Swapping side chains on a nanobody against HisIE

The target is the histidine biosynthesis bifunctional protein HisIE from Actinomycetes, possibly a single domain of it: MAAIIQQHDTGEVLMLGWMDDEALRRTLTSGRVTFWSRSRQTYWRKGDTSGHQQLVRSAARDCDGDALLIQVHQVGAACHTGTRTCFDGRALPVVEGPAPADA

The binder is a nanobody (VHH), which starts as: QVQLVESGGGLVQPGGSLRLSCAASGSISSFILVGWYRQAPGEQRESVASMFNSGRTLYADSVKGRFTISRDNAKNTVALQMNSLKPEDTAVYYCHAITITRRGILHYWGQGTQVTVSS

Backbone model:
């Protein structure tokens, strides 16, 4: 299932990762976010190499139970590219347009 | 103060069954994860069965199809039904639970109950 990782105090969305139930169990028991890598077919605990750990502060399932929101304290940069979030510098263009019709 | 107390361990022959029970002093509905771990002499403690707050379960491959975790919120208990027991299931079994707090994860462990499978 998809896991949305969010900084617990600012609300900043840091990244999206993938967790099966074992990855979630490891995350909850260690207090450190652990993902399932589909491409490598292995578990990886965020920050084991870089030190940029994601320390669990809360967790929730979405309404259908097929996605997770995990609020963390993020040590350092969340993205493997070195940026704070995996979305930094990757915005899609937004242009001004007419005001939407009243609902 | 949450306390976890296991019961139901003992000596059993191969192919036999045991049912472990874990009584909690606090409400088990507040735990985000409950489960059973085991440790044999000279081995690391390993996860055996887990149940998430949602009711989803997770089992070690070595026990899948033989063990069943369950919970009873009214009785405030978590149980492990162990069928088709093998000598390699011999271990001390621990009840485990966790909560998330604003400052991190809190772990709760029972004192353990011995399960011995021997002919």
């Amino acid at each position: 299932m998809a896991a949305i990782i969010q900084q617990h105090d600012t609300g900043e969305v840091l990244m999206l990762g993938w967790m099966d139930d074992e990855a979630l169990r490891r995350t909850l028991t260690s207090g450190r976010v652990t993902f399932w890598s589909r491409s490598r077919q292995t578990y990886w605990r965020k920050g084991d190499t870089s030190g940029h750990q994601q320390l669990v502060r809360s967790a929730a399932r979405d309404c259908d139970g097929d996605a997770l929101l995990i609020q963390v304290h993020q040590v350092g940069a969340a993205c493997h590219t070195g940026t704070r979030t995996c979305f930094d510098g990757r915005a899609l263009p937004v242009v001004e347009g007419p005001a939407p019709a009243d609902a | 103060q949450v306390q976890l107390v296991e019961s139901g361990g003992g000596l059993v022959q191969p192919g036999g069954s045991l049912r472990l029970s874990c009584a909690a002093s606090g409400s088990i509905s507040s735990f985000i994860l409950v489960g059973w771990y085991r440790q044999a002499p000279g081995e690391q403690r390993e996860s055996v069965a887990s149940m998430f707050n949602s009711g989803r379960t997770l089992y070690a491959d070595s026990v899948k199809g033989r063990f069943t975790i369950s919970r009873d919120n009214a009785k405030n208990t978590v149980a492990l039904q162990m069928n088709s027991l093998k000598p390699e299931d011999t271990a001390v079994y621990y009840c485990h639970a966790i909560t998330i707090t604003r400052r991190g994860i809190l772990h709760y462990w029972g004192q353990g109950t011995q399960v011995t499978v021997s002919s």

The site on the target has two parts: a helical face made of D21, E22, L24, R25, L28 and T29, and a strand surface made of V56, R57, S58, A59 and R61. Residues are numbered sequentially along each chain, not by an antibody scheme. All structures and binding effects here are computed rather than measured, and they may be mistaken.

1. Binder L58, in CDR2, lies against target D21, E22 and R25. What does the swap L58F do? Prediction: it is expected to hurt badly. The mutant has no reliable modelled placement on the target, so there are no new contacts to read. A rigid aromatic ring may be too bulky for the space that leucine occupies.

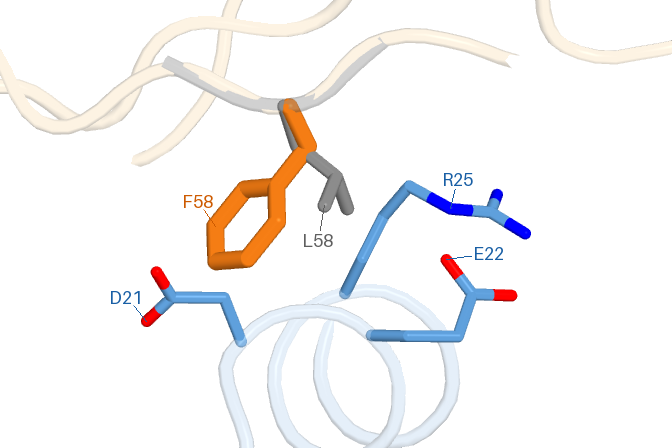
L58F laid onto the earlier design's pose near target D21, E22 and R25, with the old side chain gray, the new one orange and target residues blue. Throughout, dashed lines are the polar contacts of just the one model drawn; some don't hold up in repeat predictions, and the text doesn't count them.

2. Binder L33, in CDR1, rests against target R25. How does L33H fare? Prediction: affinity is computed to decrease sharply, and the arrangement of the complex becomes uncertain. Arginine has a hydrocarbon stem beneath its charged tip, and leucine is probably a better partner for that stem than a polar ring is.

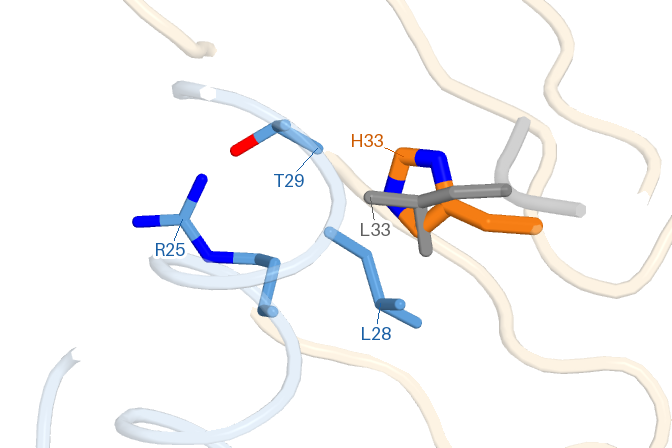
L33H, with target R25, L28 and T29.

3. Binder G104, in CDR3, grazes target V56 and R57, while binder L58 covers target D21, E22 and R25. What happens with L58F/G104R? Prediction: the pair is expected to be very damaging. No dependable binding geometry emerges. L58F alone already carries a large predicted penalty, so this mutant says little about G104R.

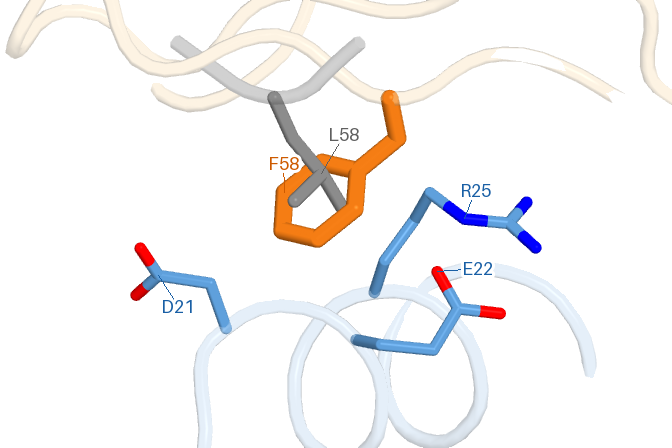
The L58F swap of the double mutant, with target D21, E22 and R25.

4. Binder T101, in CDR3, makes only glancing contact with target R57. Does T101R change anything? Prediction: expected affinity decreases. The new arginine finds no lasting partner on the target. It may be unfavorable to bring a positive charge near target R57 with no contact to compensate.

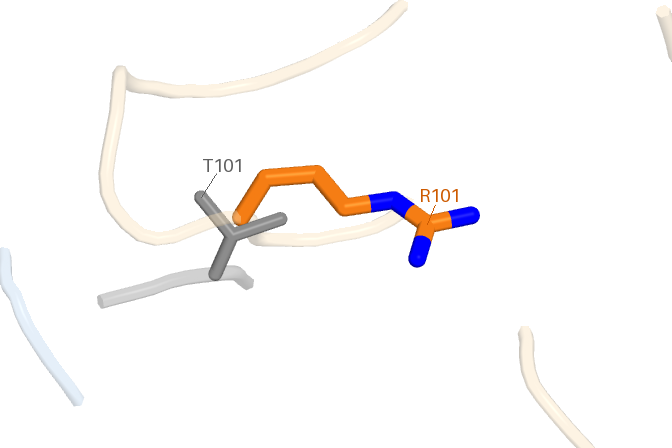
T101R, with no target residue close enough to be drawn.

5. Binder I32, in CDR1, meets target L28, one aliphatic side chain against another. What comes of I32W? Prediction: the swap is expected to hurt. The mutant cannot be placed on the target with confidence. Both side chains are hydrophobic, so the likelier trouble is the size and flat shape of tryptophan.

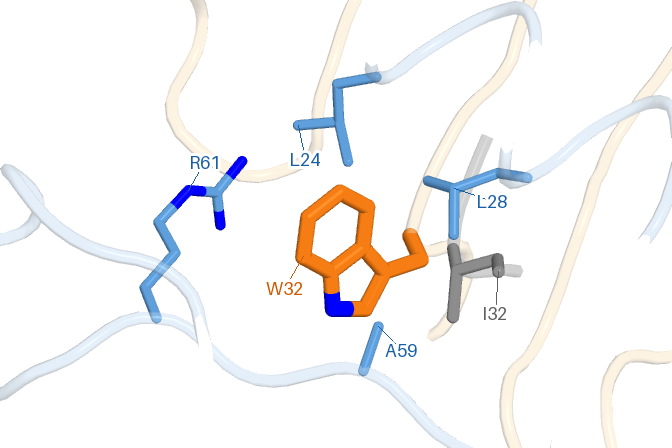
I32W, with target L24, L28, A59 and R61.

6. Binder I105, in CDR3, lightly brushes target L28, G31 and V56. What if I105V shortens it by a carbon? Prediction: the swap is expected to be tolerated, with little change either way. Valine settles against target G31, binder I100 reaches target V56, and the backbone of binder R102 hydrogen bonds to target R57. These contacts bring no clear net gain, and the starting sequence remains the best design so far.

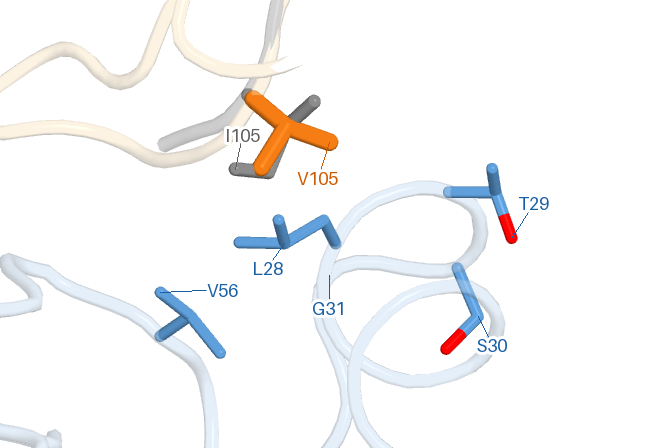
I105V, with target L28, T29, S30, G31 and V56.

7. Target D21, E22 and R25, the neighbors of binder L58, are all charged. How do they receive the polar side chain of L58N? Prediction: computed affinity decreases steeply, and no trustworthy pose is found. Asparagine is close to leucine in size, whereas phenylalanine shares its nonpolar character. Taken together, the two mutants suggest that this position needs both leucine's shape and its hydrocarbon surface.

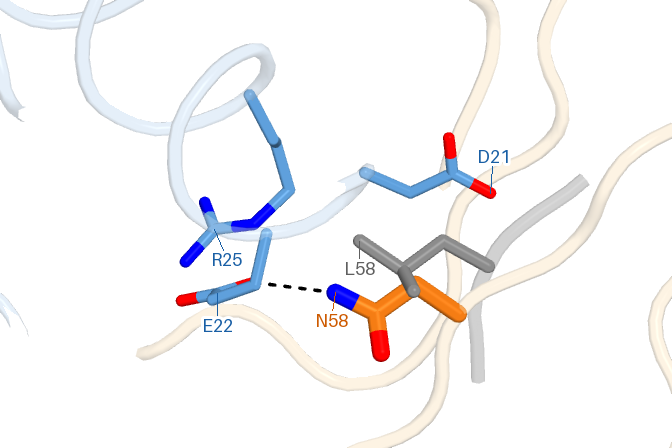
L58N, with target D21, E22 and R25.

8. In CDR2, binder F52 spreads across target D21, L24, R25 and L28, while binder N53 has no consistent contact. What is the effect of F52L/N53D? Prediction: the pair is expected to help, and this mutant becomes the best design so far. Binder L52 keeps the contacts with target D21 and L24, and binder D53 lies against target R61 and forms a salt bridge with it. Elsewhere, binder R56, I100 and I105 gain packing against target D21, A59 and V56, respectively, and binder R56 is no longer close to the like charge of target R61. Better charge pairing is a plausible reason, and so is easier seating with a smaller residue at 52. Because the swaps arrive together, neither can take the credit alone.

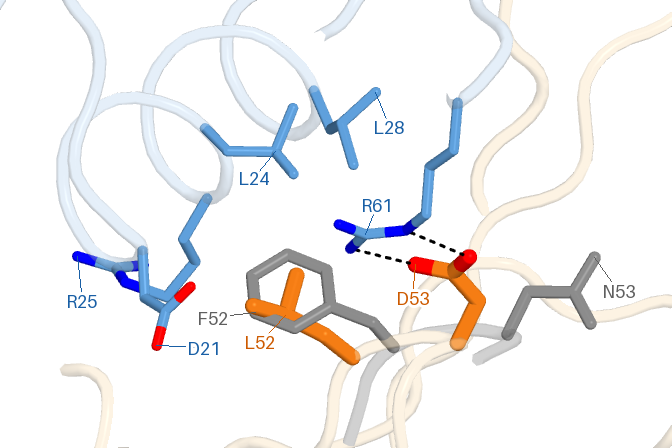
F52L/N53D, with target D21, L24, R25, L28 and R61.

9. With F52L/N53D carried forward, binder G104 still only skims target V56 and R57. What does G104R do as a single swap? Prediction: it is expected to be severely damaging. The mutant has no well-defined position on the target. Glycine may permit a loop shape that other residues resist, or the added arginine may be repelled by target R57.

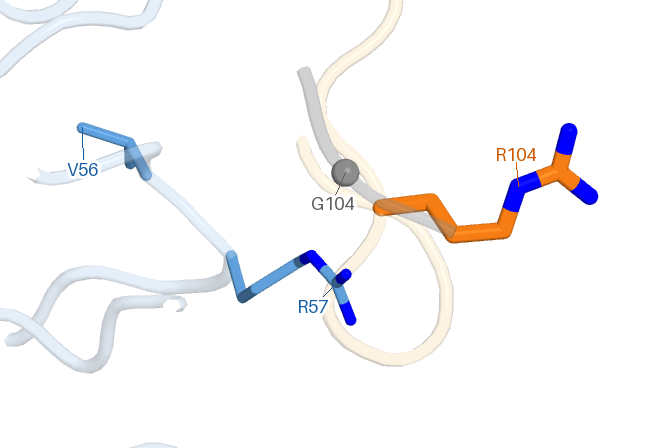
G104R laid onto the earlier design's pose, with target V56 and R57.

10. In the best design so far, binder S54 of CDR2 just reaches target R61. Does the extra methyl group of S54T matter? Prediction: modelled affinity increases, and the swap is kept. Threonine packs against target R61, and that fuller contact probably explains the gain. It comes despite two apparent costs: binder R56 is again near the positive charge of target R61, and binder H107 loses its hydrogen bond to the backbone of target T29.

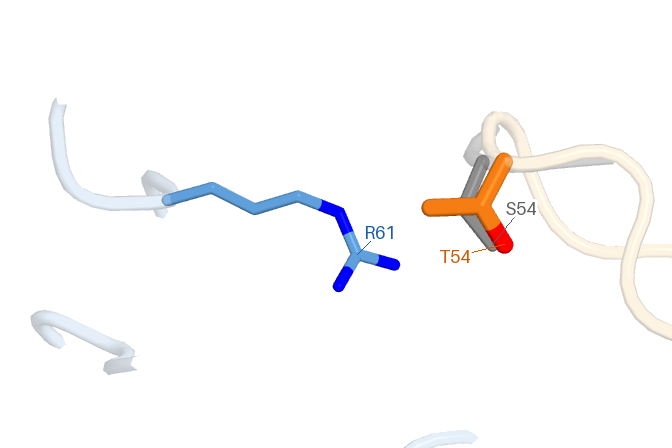
S54T, with target R61.

11. Binder L52 sits against target D21 and L24. What follows when L52Q puts an amide there? Prediction: the swap is expected to hurt greatly. Glutamine hydrogen bonds to target D21 and R61, but leucine's packing is gone. Binder R56 stops packing against target D21 and moves away from target R61, while binder H96 picks up target T29. The likely lesson is that new hydrogen bonds cannot repay the loss of nonpolar cover over target L24, which both phenylalanine and leucine supply.

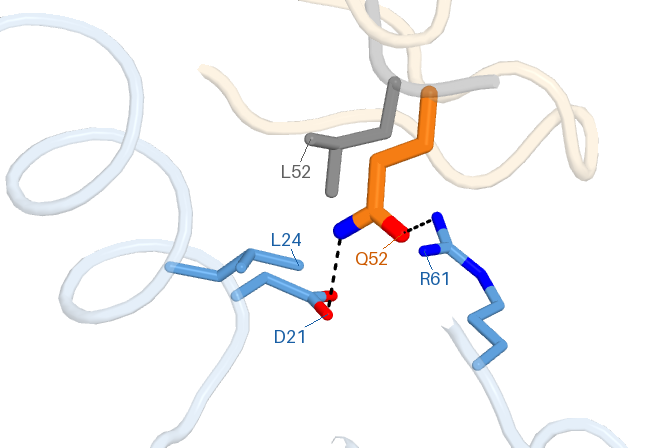
L52Q, with target D21, L24 and R61.

12. Binder I105 now leans on target V56. I105L keeps the same atoms and moves the branch point outward, so what should we expect? Prediction: the swap is computed to be advantageous, and it joins F52L/N53D/S54T in the best design so far. Leucine touches both L28 and V56 of the target. Binder S50 also gains contact with target R25, and binder R56 draws away from target R61. Leucine's shape seems to let it span the hydrophobic surface between helix and strand better than isoleucine does here, or valine did in the earlier background.

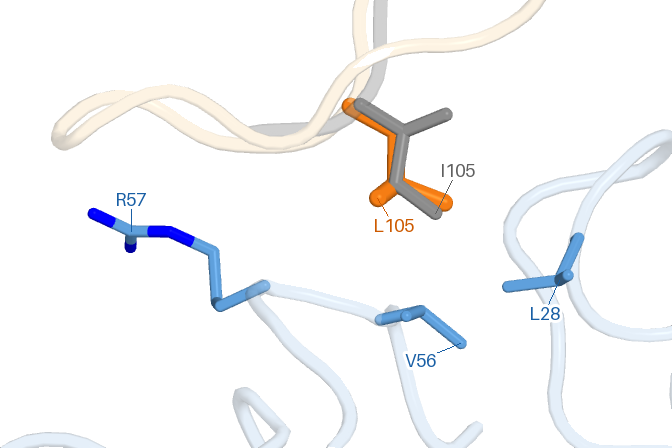
I105L, with target L28, V56 and R57.

13. In this design, binder L33 contacts target L28 as well as R25. How does L33H behave in the new setting? Prediction: once more, expected affinity decreases by a wide margin. Histidine lies against target T29 instead. Binder L52, L58 and I100 lose their contacts with target L24, E22 and S58, respectively. Hydrogen bonds appear from binder S47 to target R25, and between the backbones of binder L105 and target R57. Such widespread change suggests that L33 helps seat the whole nanobody.

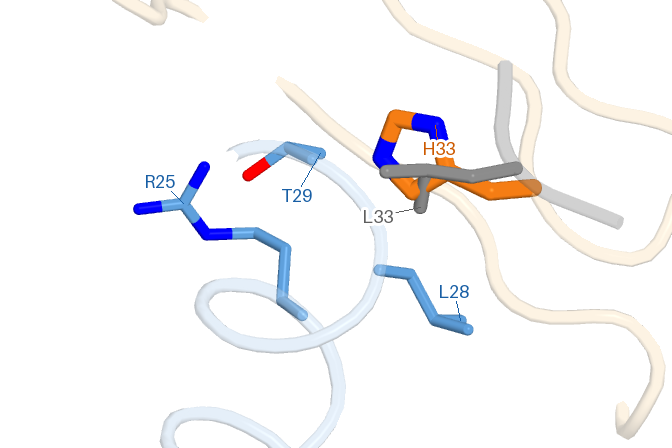
L33H in the later design, with target R25, L28 and T29.

14. Binder R56, in CDR2, presses against target D21 and forms a salt bridge with it. What does R56K do? Prediction: computed affinity is about unchanged, and arginine stays. Lysine still touches target D21, but without the salt bridge. That bridge may contribute little, as is common when water competes for both charges.

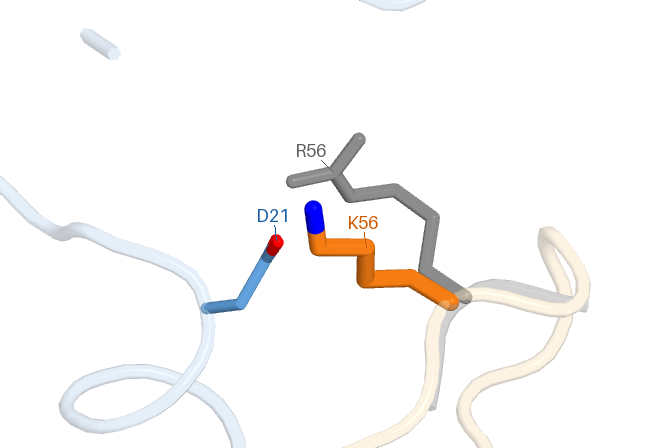
R56K, with target D21.

15. Binder V34, in CDR1, has no regular contact with the target. Is V34M felt at the interface? Prediction: the swap is expected to be tolerated without benefit, and it is not carried forward. Methionine makes no stable contact either, so this side chain probably points away from the site.

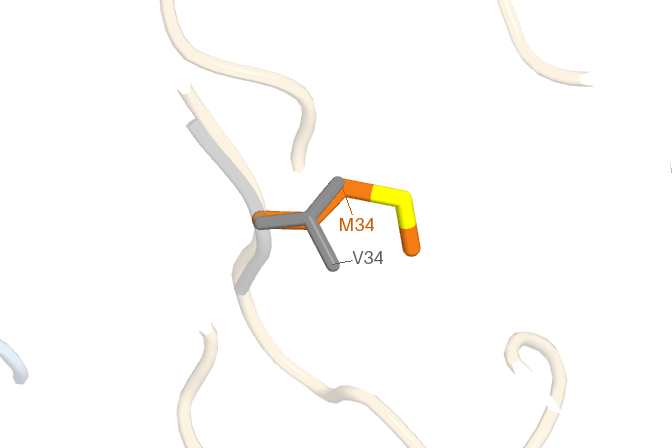
V34M, with no target residue near enough to be shown.

16. With leucine now beside it at 105, binder G104 makes only faint contact with target R57. What does G104R do here? Prediction: it is again expected to hurt a great deal. Arginine, too, scarcely meets target R57. Binder D53 gains packing against target R61, binder R103 hydrogen bonds to target Q71, and binder H107 to the backbone of target L28. These gains do not explain the loss, for which loop strain and charge repulsion remain possible causes.

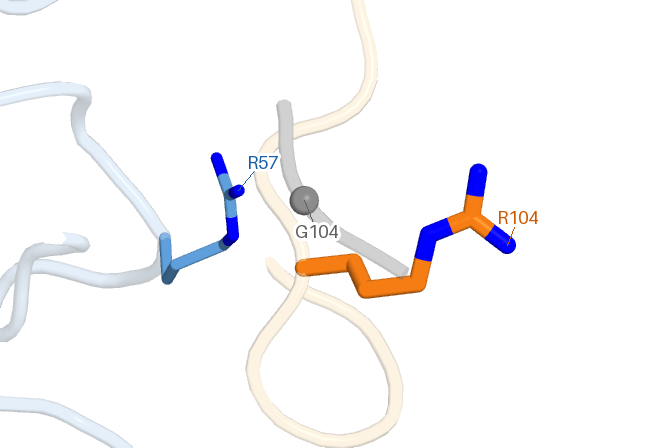
G104R, with target R57.

17. Binder I100, in CDR3, lies across target S58 and A59. What is the result of I100V? Prediction: modelled affinity decreases, so isoleucine is retained. Valine holds on to target S58 but no longer reaches A59. The one extra carbon of isoleucine appears to supply useful contact along the strand.

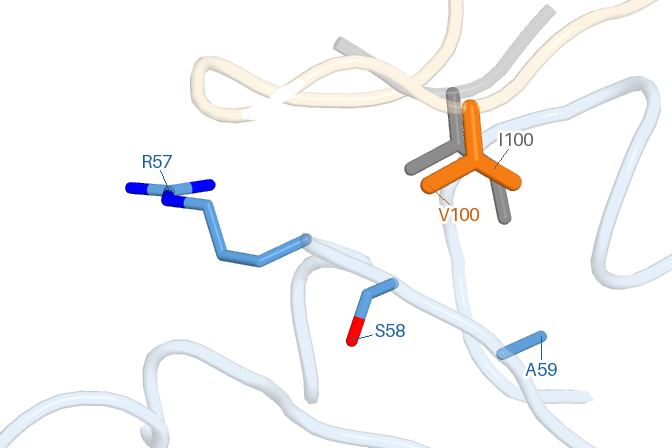
I100V, with target R57, S58 and A59.

18. Binder H107, in CDR3, rests on target T29. How does H107Q compare? Prediction: the swap is expected to be roughly neutral, and histidine remains. Glutamine keeps the contact and adds a hydrogen bond to the backbone of target T29, while binder R56 comes close to the like charge of target R61. The two effects may cancel, or both may be small.

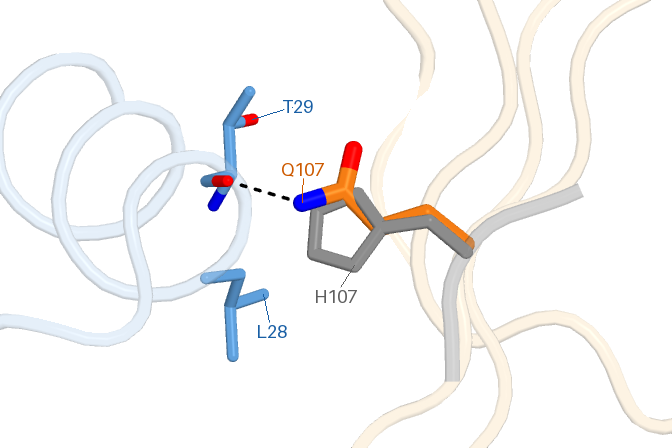
H107Q, with target L28 and T29.

The best design overall is the mutant from step 12, which carries F52L/N53D/S54T/I105L. Its predicted affinity is far higher than that of the starting nanobody, and its interface is modelled with confidence. Its sequence is: QVQLVESGGGLVQPGGSLRLSCAASGSISSFILVGWYRQAPGEQRESVASMLDTGRTLYADSVKGRFTISRDNAKNTVALQMNSLKPEDTAVYYCHAITITRRGLLHYWGQGTQVTVSS

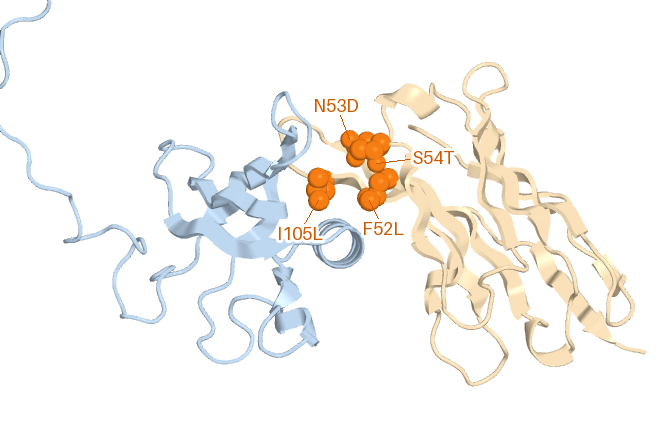
The whole final complex, with the target pale blue, the binder pale orange and the side chains that differ from the start as orange spheres.

So what does this target want from a binder? Along the target helix, the predictions favor medium-sized aliphatic side chains, even beside charged residues. Binder I32 covers target L28, binder L33 covers target R25 and L28, binder L52 covers target D21 and L24, and binder L58 covers target D21, E22 and R25. Toward the strand, they favor leucine at binder 105 to span target L28 and V56, and isoleucine at binder 100 to reach target S58 and A59. Binder Y37 hydrogen bonds to target R25 and binder I98 touches target L28 and T29, although no swap tests either.

Around target R61, the predictions favor threonine at binder 54 and a salt-bridging aspartate at binder 53, the latter judged only together with F52L. There is some freedom at binder positions 34, 56 and 107, where methionine, lysine and glutamine, respectively, are predicted to be tolerated.

The binder swaps that the predictions disfavor are large aromatic rings at 32 or 58, polar replacements for the leucines at 33, 52 or 58, a shorter side chain at 100, and arginine near target R57, at 101 or especially in place of the glycine at 104. On this surface they reward well-fitted nonpolar contact more consistently than added hydrogen bonds.